The target is ribosomal silencing factor RsfS from Gammaproteobacteria.

Target sequence: MMINEVKDKLMEALDEVKAINPVAFDVEGLVSYADWVVIASATSNPHLKAMVRKSEEAMLKAGIKPIGIEGNNGSSEWILIDFGDIVLHLFTEEKRDFYNLEKLFVRAD

Starting nanobody, numbered sequentially along the chain: QVQLAETGGGLVQPGGARTLSCAASESISIFILMGWYRQAPGKPRELVAEILGERLTSYGDSLKGRFTISRDNAANTVNLQMNNLAPEDTALYYCNAKEGRDGSYVSYWGQGTQVTVSS

Folding the sequences together gives this model.
Amino acid sequence: MMINEVKDKLMEALDEVKAINPVAFDVEGLVSYADWVVIASATSNPHLKAMVRKSEEAMLKAGIKPIGIEGNNGSSEWILIDFGDIVLHLFTEEKRDFYNLEKLFVRAD
Amino acid sequence: QVQLAETGGGLVQPGGARTLSCAASESISIFILMGWYRQAPGKPRELVAEILGERLTSYGDSLKGRFTISRDNAANTVNLQMNNLAPEDTALYYCNAKEGRDGSYVSYWGQGTQVTVSS
């Protein structure tokens, strides 16, 4: 399965679990660590955890396990899942606005 | 006002090693992206290394393997381990931290620390 198709499967999974404003950024050549960065918001901590589980399930169906996870604890408001060629950032809405990561991945016009 | 202070510069022999450290006046946990840049005389400032979170690292061309960035939230520092230094690594090294703001992105810079590799 090509990485763009895997990214699309991840986006579908996020939609199925009702993620808020999931967005995918093509970062090939922009950063050294991934081809895609995906960002989405959760409405609550339980929702954030459901999004993690759903994302891991979808990626596993594509044969991809996390290389590492940051922030996956009981009270985290930002979880980073490193799938290798795809990196997933899951935030509560407040923390997404606070970190404003999306500005780093917008290509210059 | 966030203040960044670099330490660890100085004169080093070719083939030598150095660790640069960047300390912040605020908890570095508020910065999702931190990094090191360098500027040699007559050249533009260039990326040396950056770290997103605690594990996602990027390096300037040909620096991977010789240079390693790490983040120490307990010590409130971002460190750059430089190995096998050569005269072309001579530059003023700057710490950078990026903070998201409503609709914009703000960079904070240190004053820099000089690394000089003798020929």
């Amino acid at each position: 399965m090509m990485i763009n198709e895997v990214k699309d499967k991840l986006m579908e999974a996020l939609d199925e679990v009702k993620a808020i404003n999931p967005v995918a950024f093509d970062v090939e050549g922009l950063v050294s660590y991934a081809d895609w960065v995906v960002i989405a918001s959760a409405t609550s901590n339980p929702h954030l955890k459901a999004m993690v589980r759903k994302s891991e399930e979808a990626m596993l169906k594509a044969g991809i396990k996390p290389i590492g996870i940051e922030g996956n604890n009981g009270s985290s408001e930002w979880i980073l899942i490193d799938f290798g060629d795809i990196v997933l950032h899951l935030f509560t809405e407040e923390k997404r606005d606070f970190y404003n990561l999306e500005k780093l991945f917008v290509r210059a016009d | 006002q966030v203040q960044l202070a670099e330490t660890g510069g100085g004169l080093v022999q070719p083939g030598g090693a150095r660790t640069l450290s960047c300390a912040a006046s605020e908890s570095i946990s508020i910065f999702i992206l931190m990094g090191w840049y360098r500027q040699a005389p007559g050249k533009p400032r260039e990326l040396v290394a950056e770290i997103l979170g605690e594990r996602l690292t990027s390096y300037g061309d040909s620096l991977k393997g010789r240079f390693t960035i790490s983040r120490d939230n307990a010590a409130n520092t971002v460190n750059l381990q430089m190995n096998n230094l050569a005269p072309e690594d001579t530059a003023l090294y700057y710490c950078n931290a990026k903070e998201g703001r409503d609709g914009s992105y703000v960079s904070y810079w240190g004053q820099g620390t000089q690394v000089t590799v003798s020929s």

Every structure and outcome here is computed, and none has been confirmed by experiment.

## E54T/R55F/R101G/Y105E

The binder's Glu54 makes a backbone hydrogen bond to the like-charged target Glu70. Binder Arg55 lies against target Gly68 and Glu70 and forms a salt bridge with Asp82. Binder Arg101 has no lasting partner, and Tyr105 rests on target Lys103 and Leu104. Is predicted binding lost with E54T/R55F/R101G/Y105E?

No, it is gained, and this becomes the best design so far. Thr54 keeps the backbone bond and adds another hydrogen bond to target Glu70, while Phe55 trades the salt bridge for packing on target Leu80 and Asp82. Gly101 bonds backbone to backbone with target Phe98, and Glu105 stays against target Lys103. Less charge repulsion and more hydrophobic contact probably help, though no single edit can be credited.

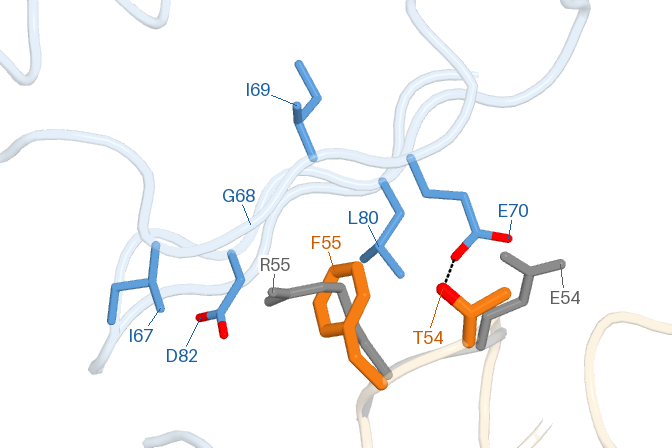
R55F and E54T beside target Gly68, Glu70, Leu80 and Asp82, with old side chains gray, new ones orange and target residues blue. The close-ups each come from a single predicted structure, whose polar contacts are dashed; the text counts only contacts that most of the models share.

## L52F/L56Y

Binder Leu52 touches target His89, and binder Leu56 nestles among target Tyr33, Leu80 and Val87. Going by predicted binding, should we keep or toss L52F/L56Y?

Toss it, since binding is expected to worsen greatly. No reliable complex emerges, so new contacts cannot be read. One or both rings may be too bulky for spaces that suit leucine.

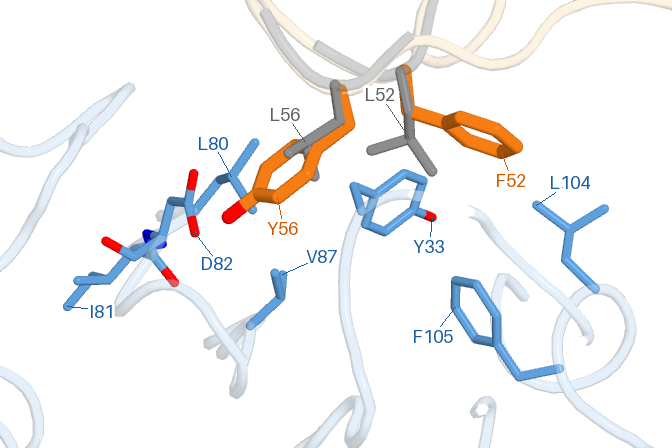
L56Y and L52F overlaid on the earlier pose, near target Tyr33, Leu80 and Val87.

## L33F/F55W

Binder Leu33 meets target Leu104, while binder Phe55 covers target Gly68, Glu70, Leu80 and Asp82. Would swapping the best design so far for the L33F/F55W variant improve predicted binding?

No, it would be a large setback. The variant cannot be placed on the target with confidence. Both edits enlarge side chains already in contact, so crowding is plausible.

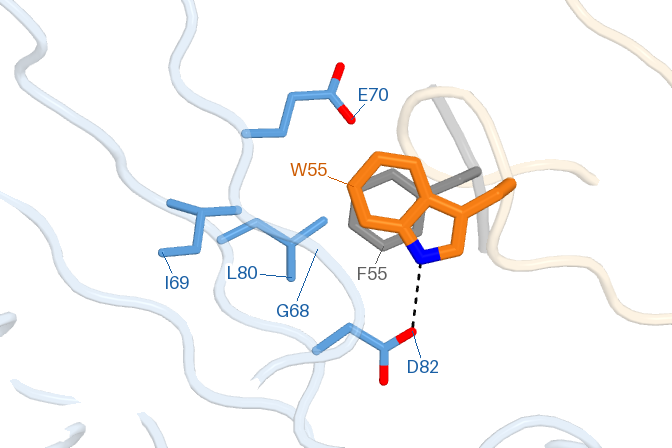
F55W with target Gly68, Glu70, Leu80 and Asp82.

## K98Y

The binder's Lys98, in CDR3, makes no consistent contact. Will the modelled target be bound less tightly after K98Y?

No, more tightly, and the edit is carried forward. Tyr98 hydrogen bonds to the backbone of target Tyr99 and Asn100 and leans on Leu104. CDR2 gains contacts too, including binder Leu52 with target Leu101. This lone edit earns the credit, probably because tyrosine offers both a ring for packing and a hydroxyl for bonding.

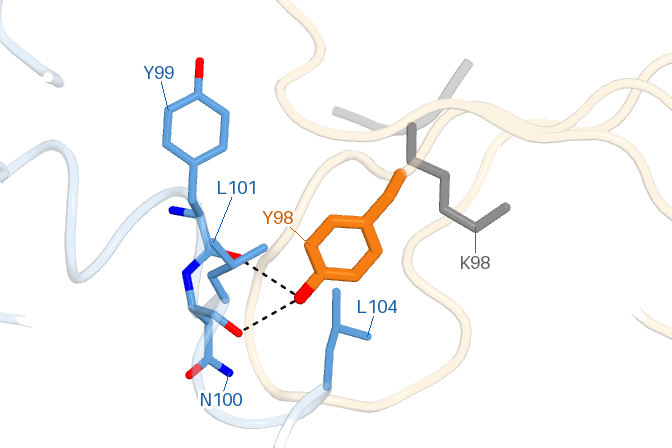
K98Y with target Tyr99, Asn100, Leu101 and Leu104.

## T54Y/L56I/G100R/G101D

Binder Thr54 bonds to target Glu70, and binder Leu56 contacts target Tyr33, Leu80, Asp82 and Val87. In CDR3, Gly100 grazes target Phe98 and Tyr99, while Gly101 makes backbone bonds to target Phe98 and Asn100. If T54Y/L56I/G100R/G101D were made, would you expect a stronger or weaker binder?

The prediction is much weaker, with no dependable binding arrangement. Replacing both glycines may restrict the loop's shape, but the CDR2 edits could also be responsible.

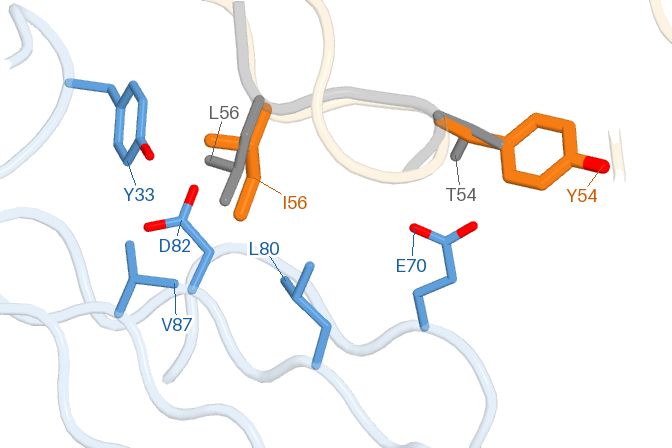
L56I and T54Y near target Tyr33, Glu70, Leu80 and Val87.

## L56I/E99D/G101D/D102I

Binder Leu56 and Gly101 start with those same contacts. Binder Glu99 only skims target Phe98 and Tyr99, and binder Asp102 brushes target Lys103. Does L56I/E99D/G101D/D102I leave predicted binding intact?

No, it impairs it. Ile56 retains leucine's partners, but Asp99 and Asp101 make no lasting contact, and Ile102 hardly reaches the target. Binder Ser58 and Tyr59 also lose hydrogen bonds to target Ser32. The missing Gly101 bonds are a likely cost, even though binder Gly100 picks up one to target Asn100.

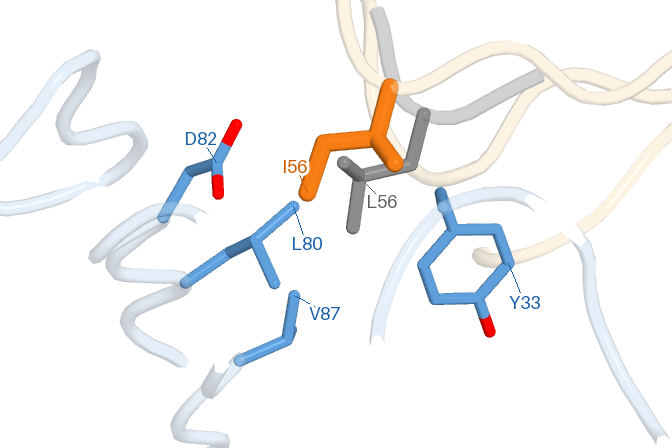
L56I among target Tyr33, Leu80, Asp82 and Val87.

## S58G/D102R

Binder Ser58 hydrogen bonds to target Ser32 and rests against Tyr33, while binder Asp102 just reaches target Lys103. Is binding predicted to be lost with S58G/D102R?

No, a gain is predicted, and both edits stay. Gly58 has only faint contact, but Arg102 lies against target Phe98, and binder Phe55 now reaches target Ile69. The new packing may help, or glycine may let CDR2 settle better. This variant cannot separate the two.

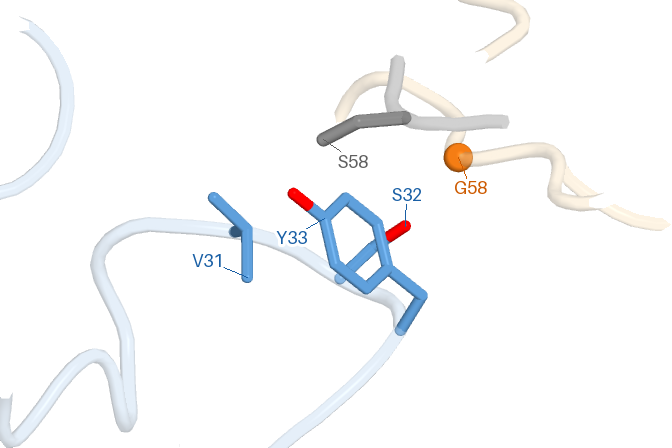
S58G beside target Val31, Ser32 and Tyr33.

## G53S/L56W

Binder Gly53 lightly touches target Glu70 and Trp78, and binder Leu56 still sits among target Tyr33, Leu80, Asp82 and Val87. Is G53S/L56W one to keep or toss?

Toss it. Computed binding falls steeply, and no trustworthy complex forms. Tryptophan may overfill the leucine's site, although serine could also disturb the loop.

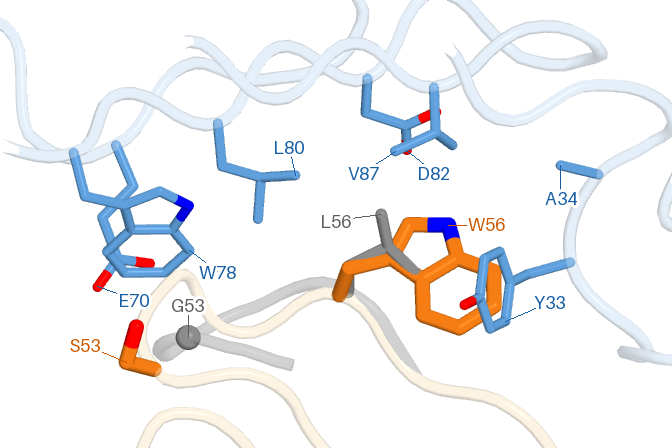
L56W and G53S overlaid on the earlier pose, near target Tyr33, Glu70, Trp78 and Leu80.

## T57S

Binder Thr57 makes only glancing contact with target Tyr33. Would trading the best design so far for the T57S variant improve its modelled grip?

No, it is a sideways move, and Thr57 stays. Serine grazes the same residue, suggesting that threonine's methyl group matters little. Binder Arg102 slips off target Phe98 without evident cost.

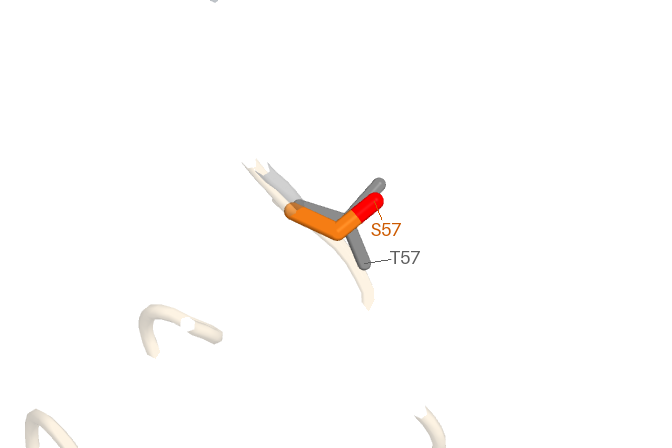
T57S, with no target residue close enough to be drawn.

## F55R/Y98R/G100S/G101E

Binder Phe55 spans target Gly68 to Glu70, Leu80 and Asp82. Binder Tyr98 bonds to target Asn100 and packs against Leu101, Lys103 and Leu104. The binder's Gly100 brushes target Phe98, to which binder Gly101 bonds. Will the target be held less tightly in the prediction after F55R/Y98R/G100S/G101E?

Yes, far less tightly, with no convincing placement. Arg55 was compatible with the starting complex, so it is probably not the whole explanation. Losing two rings and two flexible glycines together may weaken both loops.

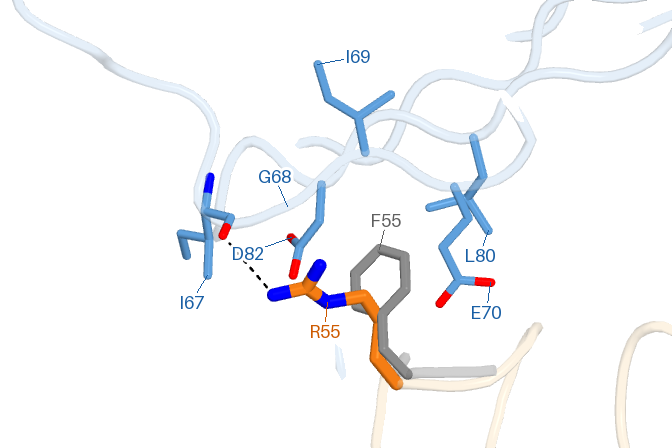
F55R near target Gly68, Ile69, Glu70, Leu80 and Asp82.

## S104D

Binder Ser104 has no regular partner on the target. With S104D, would you predict a stronger or weaker binder?

Neither, as computed binding is comparable, and the edit is not adopted. Asp104 scarcely meets target Lys103, while binder Arg102 exchanges packing on target Phe98 for a salt bridge with Asp97. Position 104 seems too peripheral to matter much.

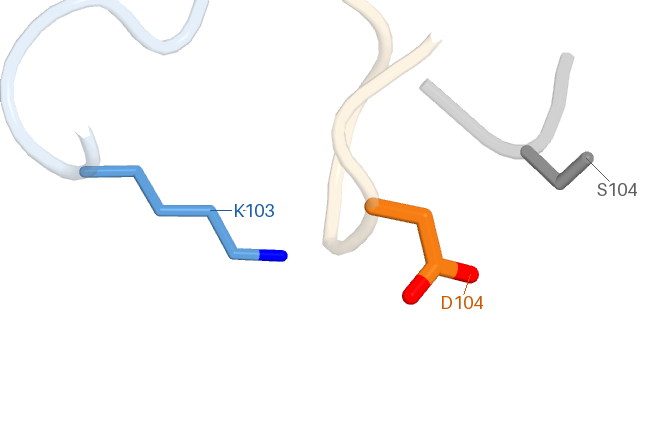
S104D near target Lys103, with the old binder overlaid on the new pose.

## F55M/E105Y

Binder Phe55 covers its patch around target Gly68 and Leu80. Binder Glu105 hydrogen bonds to target Asn100 and forms a salt bridge with Lys103. Does modelled binding survive F55M/E105Y intact?

No, it is badly impaired. Met55 keeps most of the ring's partners and adds a backbone bond to target Glu70, but loses Asp82. Tyr105 packs against target Lys103 and Leu104 without glutamate's hydrogen bond or salt bridge. Those polar losses may matter, as may the missing flat ring at 55.

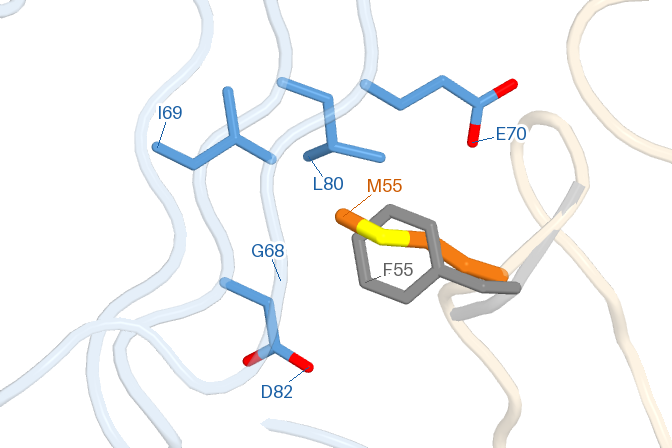
F55M with target Gly68, Ile69, Glu70, Leu80 and Asp82.

## I30G/F55N/G100Y/G101N

Binder Ile30 and Gly100 both graze target Tyr99. Binder Phe55 packs around target Leu80, and binder Gly101 bonds to the backbone of target Phe98. Is computed binding lost with I30G/F55N/G100Y/G101N?

Yes, it declines sharply, leaving no credible complex to inspect. A small polar residue at 55 and a less flexible CDR3 are both possible causes.

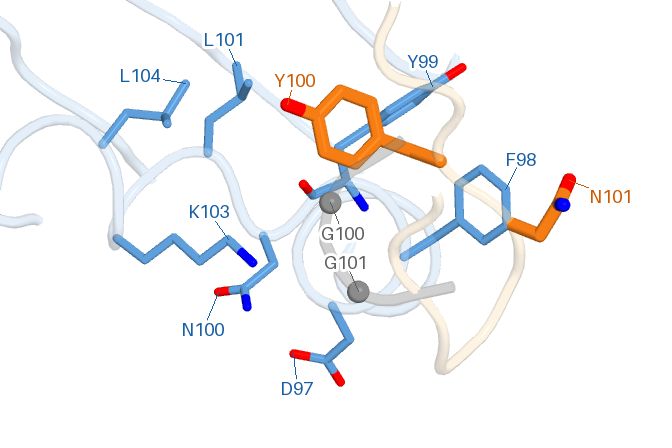
G100Y and G101N overlaid on the earlier pose, near target Phe98, Tyr99, Asn100 and Lys103.

## F55Y/G100Q

Binder Phe55 lies across target Gly68 to Glu70, Leu80 and Asp82, while binder Gly100 skims target Phe98, Tyr99 and Lys103. Would you keep or toss F55Y/G100Q?

Toss it, because predicted binding is far worse and the binder's position becomes uncertain. The added hydroxyl may be awkward to bury, or position 100 may lack room for a side chain.

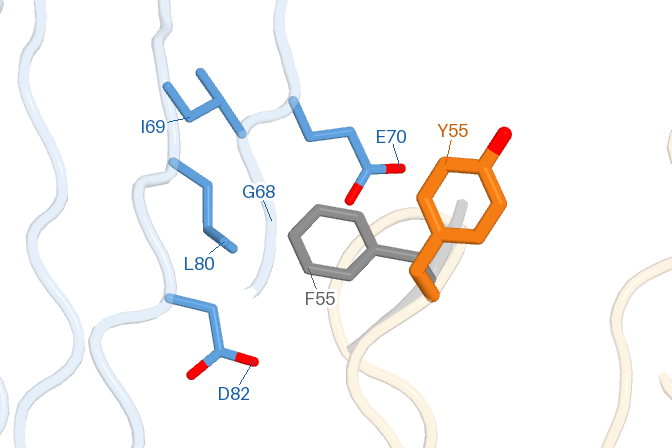
F55Y beside target Gly68, Glu70, Leu80 and Asp82.

## G58N/E105Y

Binder Gly58 lightly contacts target Ser32 and Tyr33, and binder Glu105 pairs with target Asn100 and Lys103. Would replacing the best design so far with the G58N/E105Y variant improve expected binding?

No, it would be a major step back. Asn58 hydrogen bonds to target Ser32 and packs against Val31 and Tyr33, but Tyr105 makes no stable contact. Binder Tyr59, Tyr98 and Arg102 also lose interactions. Removing Glu105 again accompanies a large decline, which implicates it without isolating it.

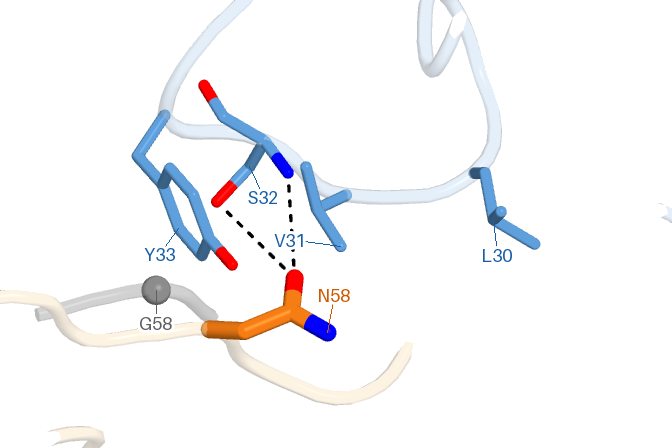
G58N with target Leu30, Val31, Ser32 and Tyr33.

## F55P

Binder Phe55 rests on the target strands bearing Gly68 to Glu70, Leu80 and Asp82. Should we expect the target to be bound less tightly after F55P?

Yes, much less tightly, and the prediction finds no settled complex. Proline removes the aromatic surface and constrains the backbone next to binder Thr54, and either effect could explain the loss.

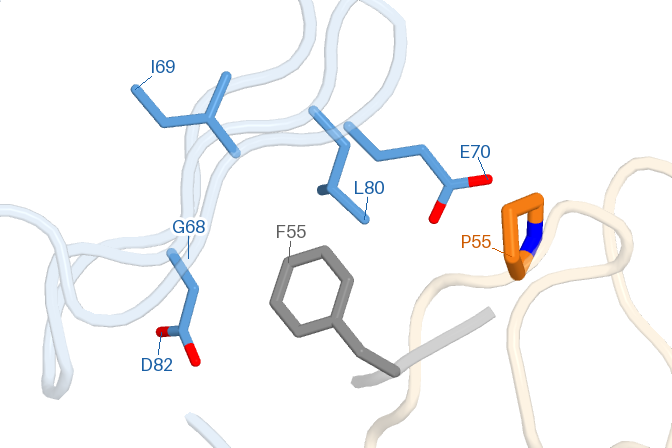
F55P overlaid on the earlier pose, near target Gly68, Glu70, Leu80 and Asp82.

## What the predictions favor

The best design overall carries E54T/R55F/S58G/K98Y/R101G/D102R/Y105E. It has a confidently modelled interface and is predicted to bind far better than the starting nanobody.

Final sequence: QVQLAETGGGLVQPGGARTLSCAASESISIFILMGWYRQAPGKPRELVAEILGTFLTGYGDSLKGRFTISRDNAANTVNLQMNNLAPEDTALYYCNAYEGGRGSEVSYWGQGTQVTVSS

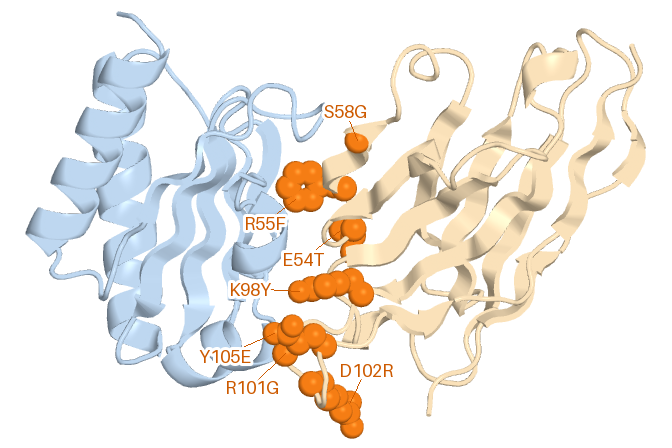
The final complex, with the target pale blue, the binder pale orange and side chains that differ from the start as orange spheres.

Against the target's strands, the predictions favor closely fitted hydrophobic side chains. Binder Phe55 covers target Gly68 to Glu70 and Leu80, binder Leu56 fits among target Tyr33, Leu80 and Val87, and binder Leu52 meets target His89. The small, neutral Thr54 bonds to target Glu70. Binder Ile32, never varied, packs against target Trp78, Phe91, Tyr99 and Leu101.

Along target Phe98 to Leu104, they favor a CDR3 with Tyr98 to pack and hydrogen bond, Gly101 for backbone pairing, and acidic Glu105 opposite target Lys103. Only Tyr98 has a gain shown by a single edit. Binder Gly58 and Arg102 help as a pair, while the edits at 57 and 104 make little difference.

The predictions disfavor proline at binder position 55. With less certainty, because the edits come in groups, they also argue against other replacements for Phe55, aromatic rings at 33, 52, 54 or 56, side chains at 100 and 101, and tyrosine in place of Glu105.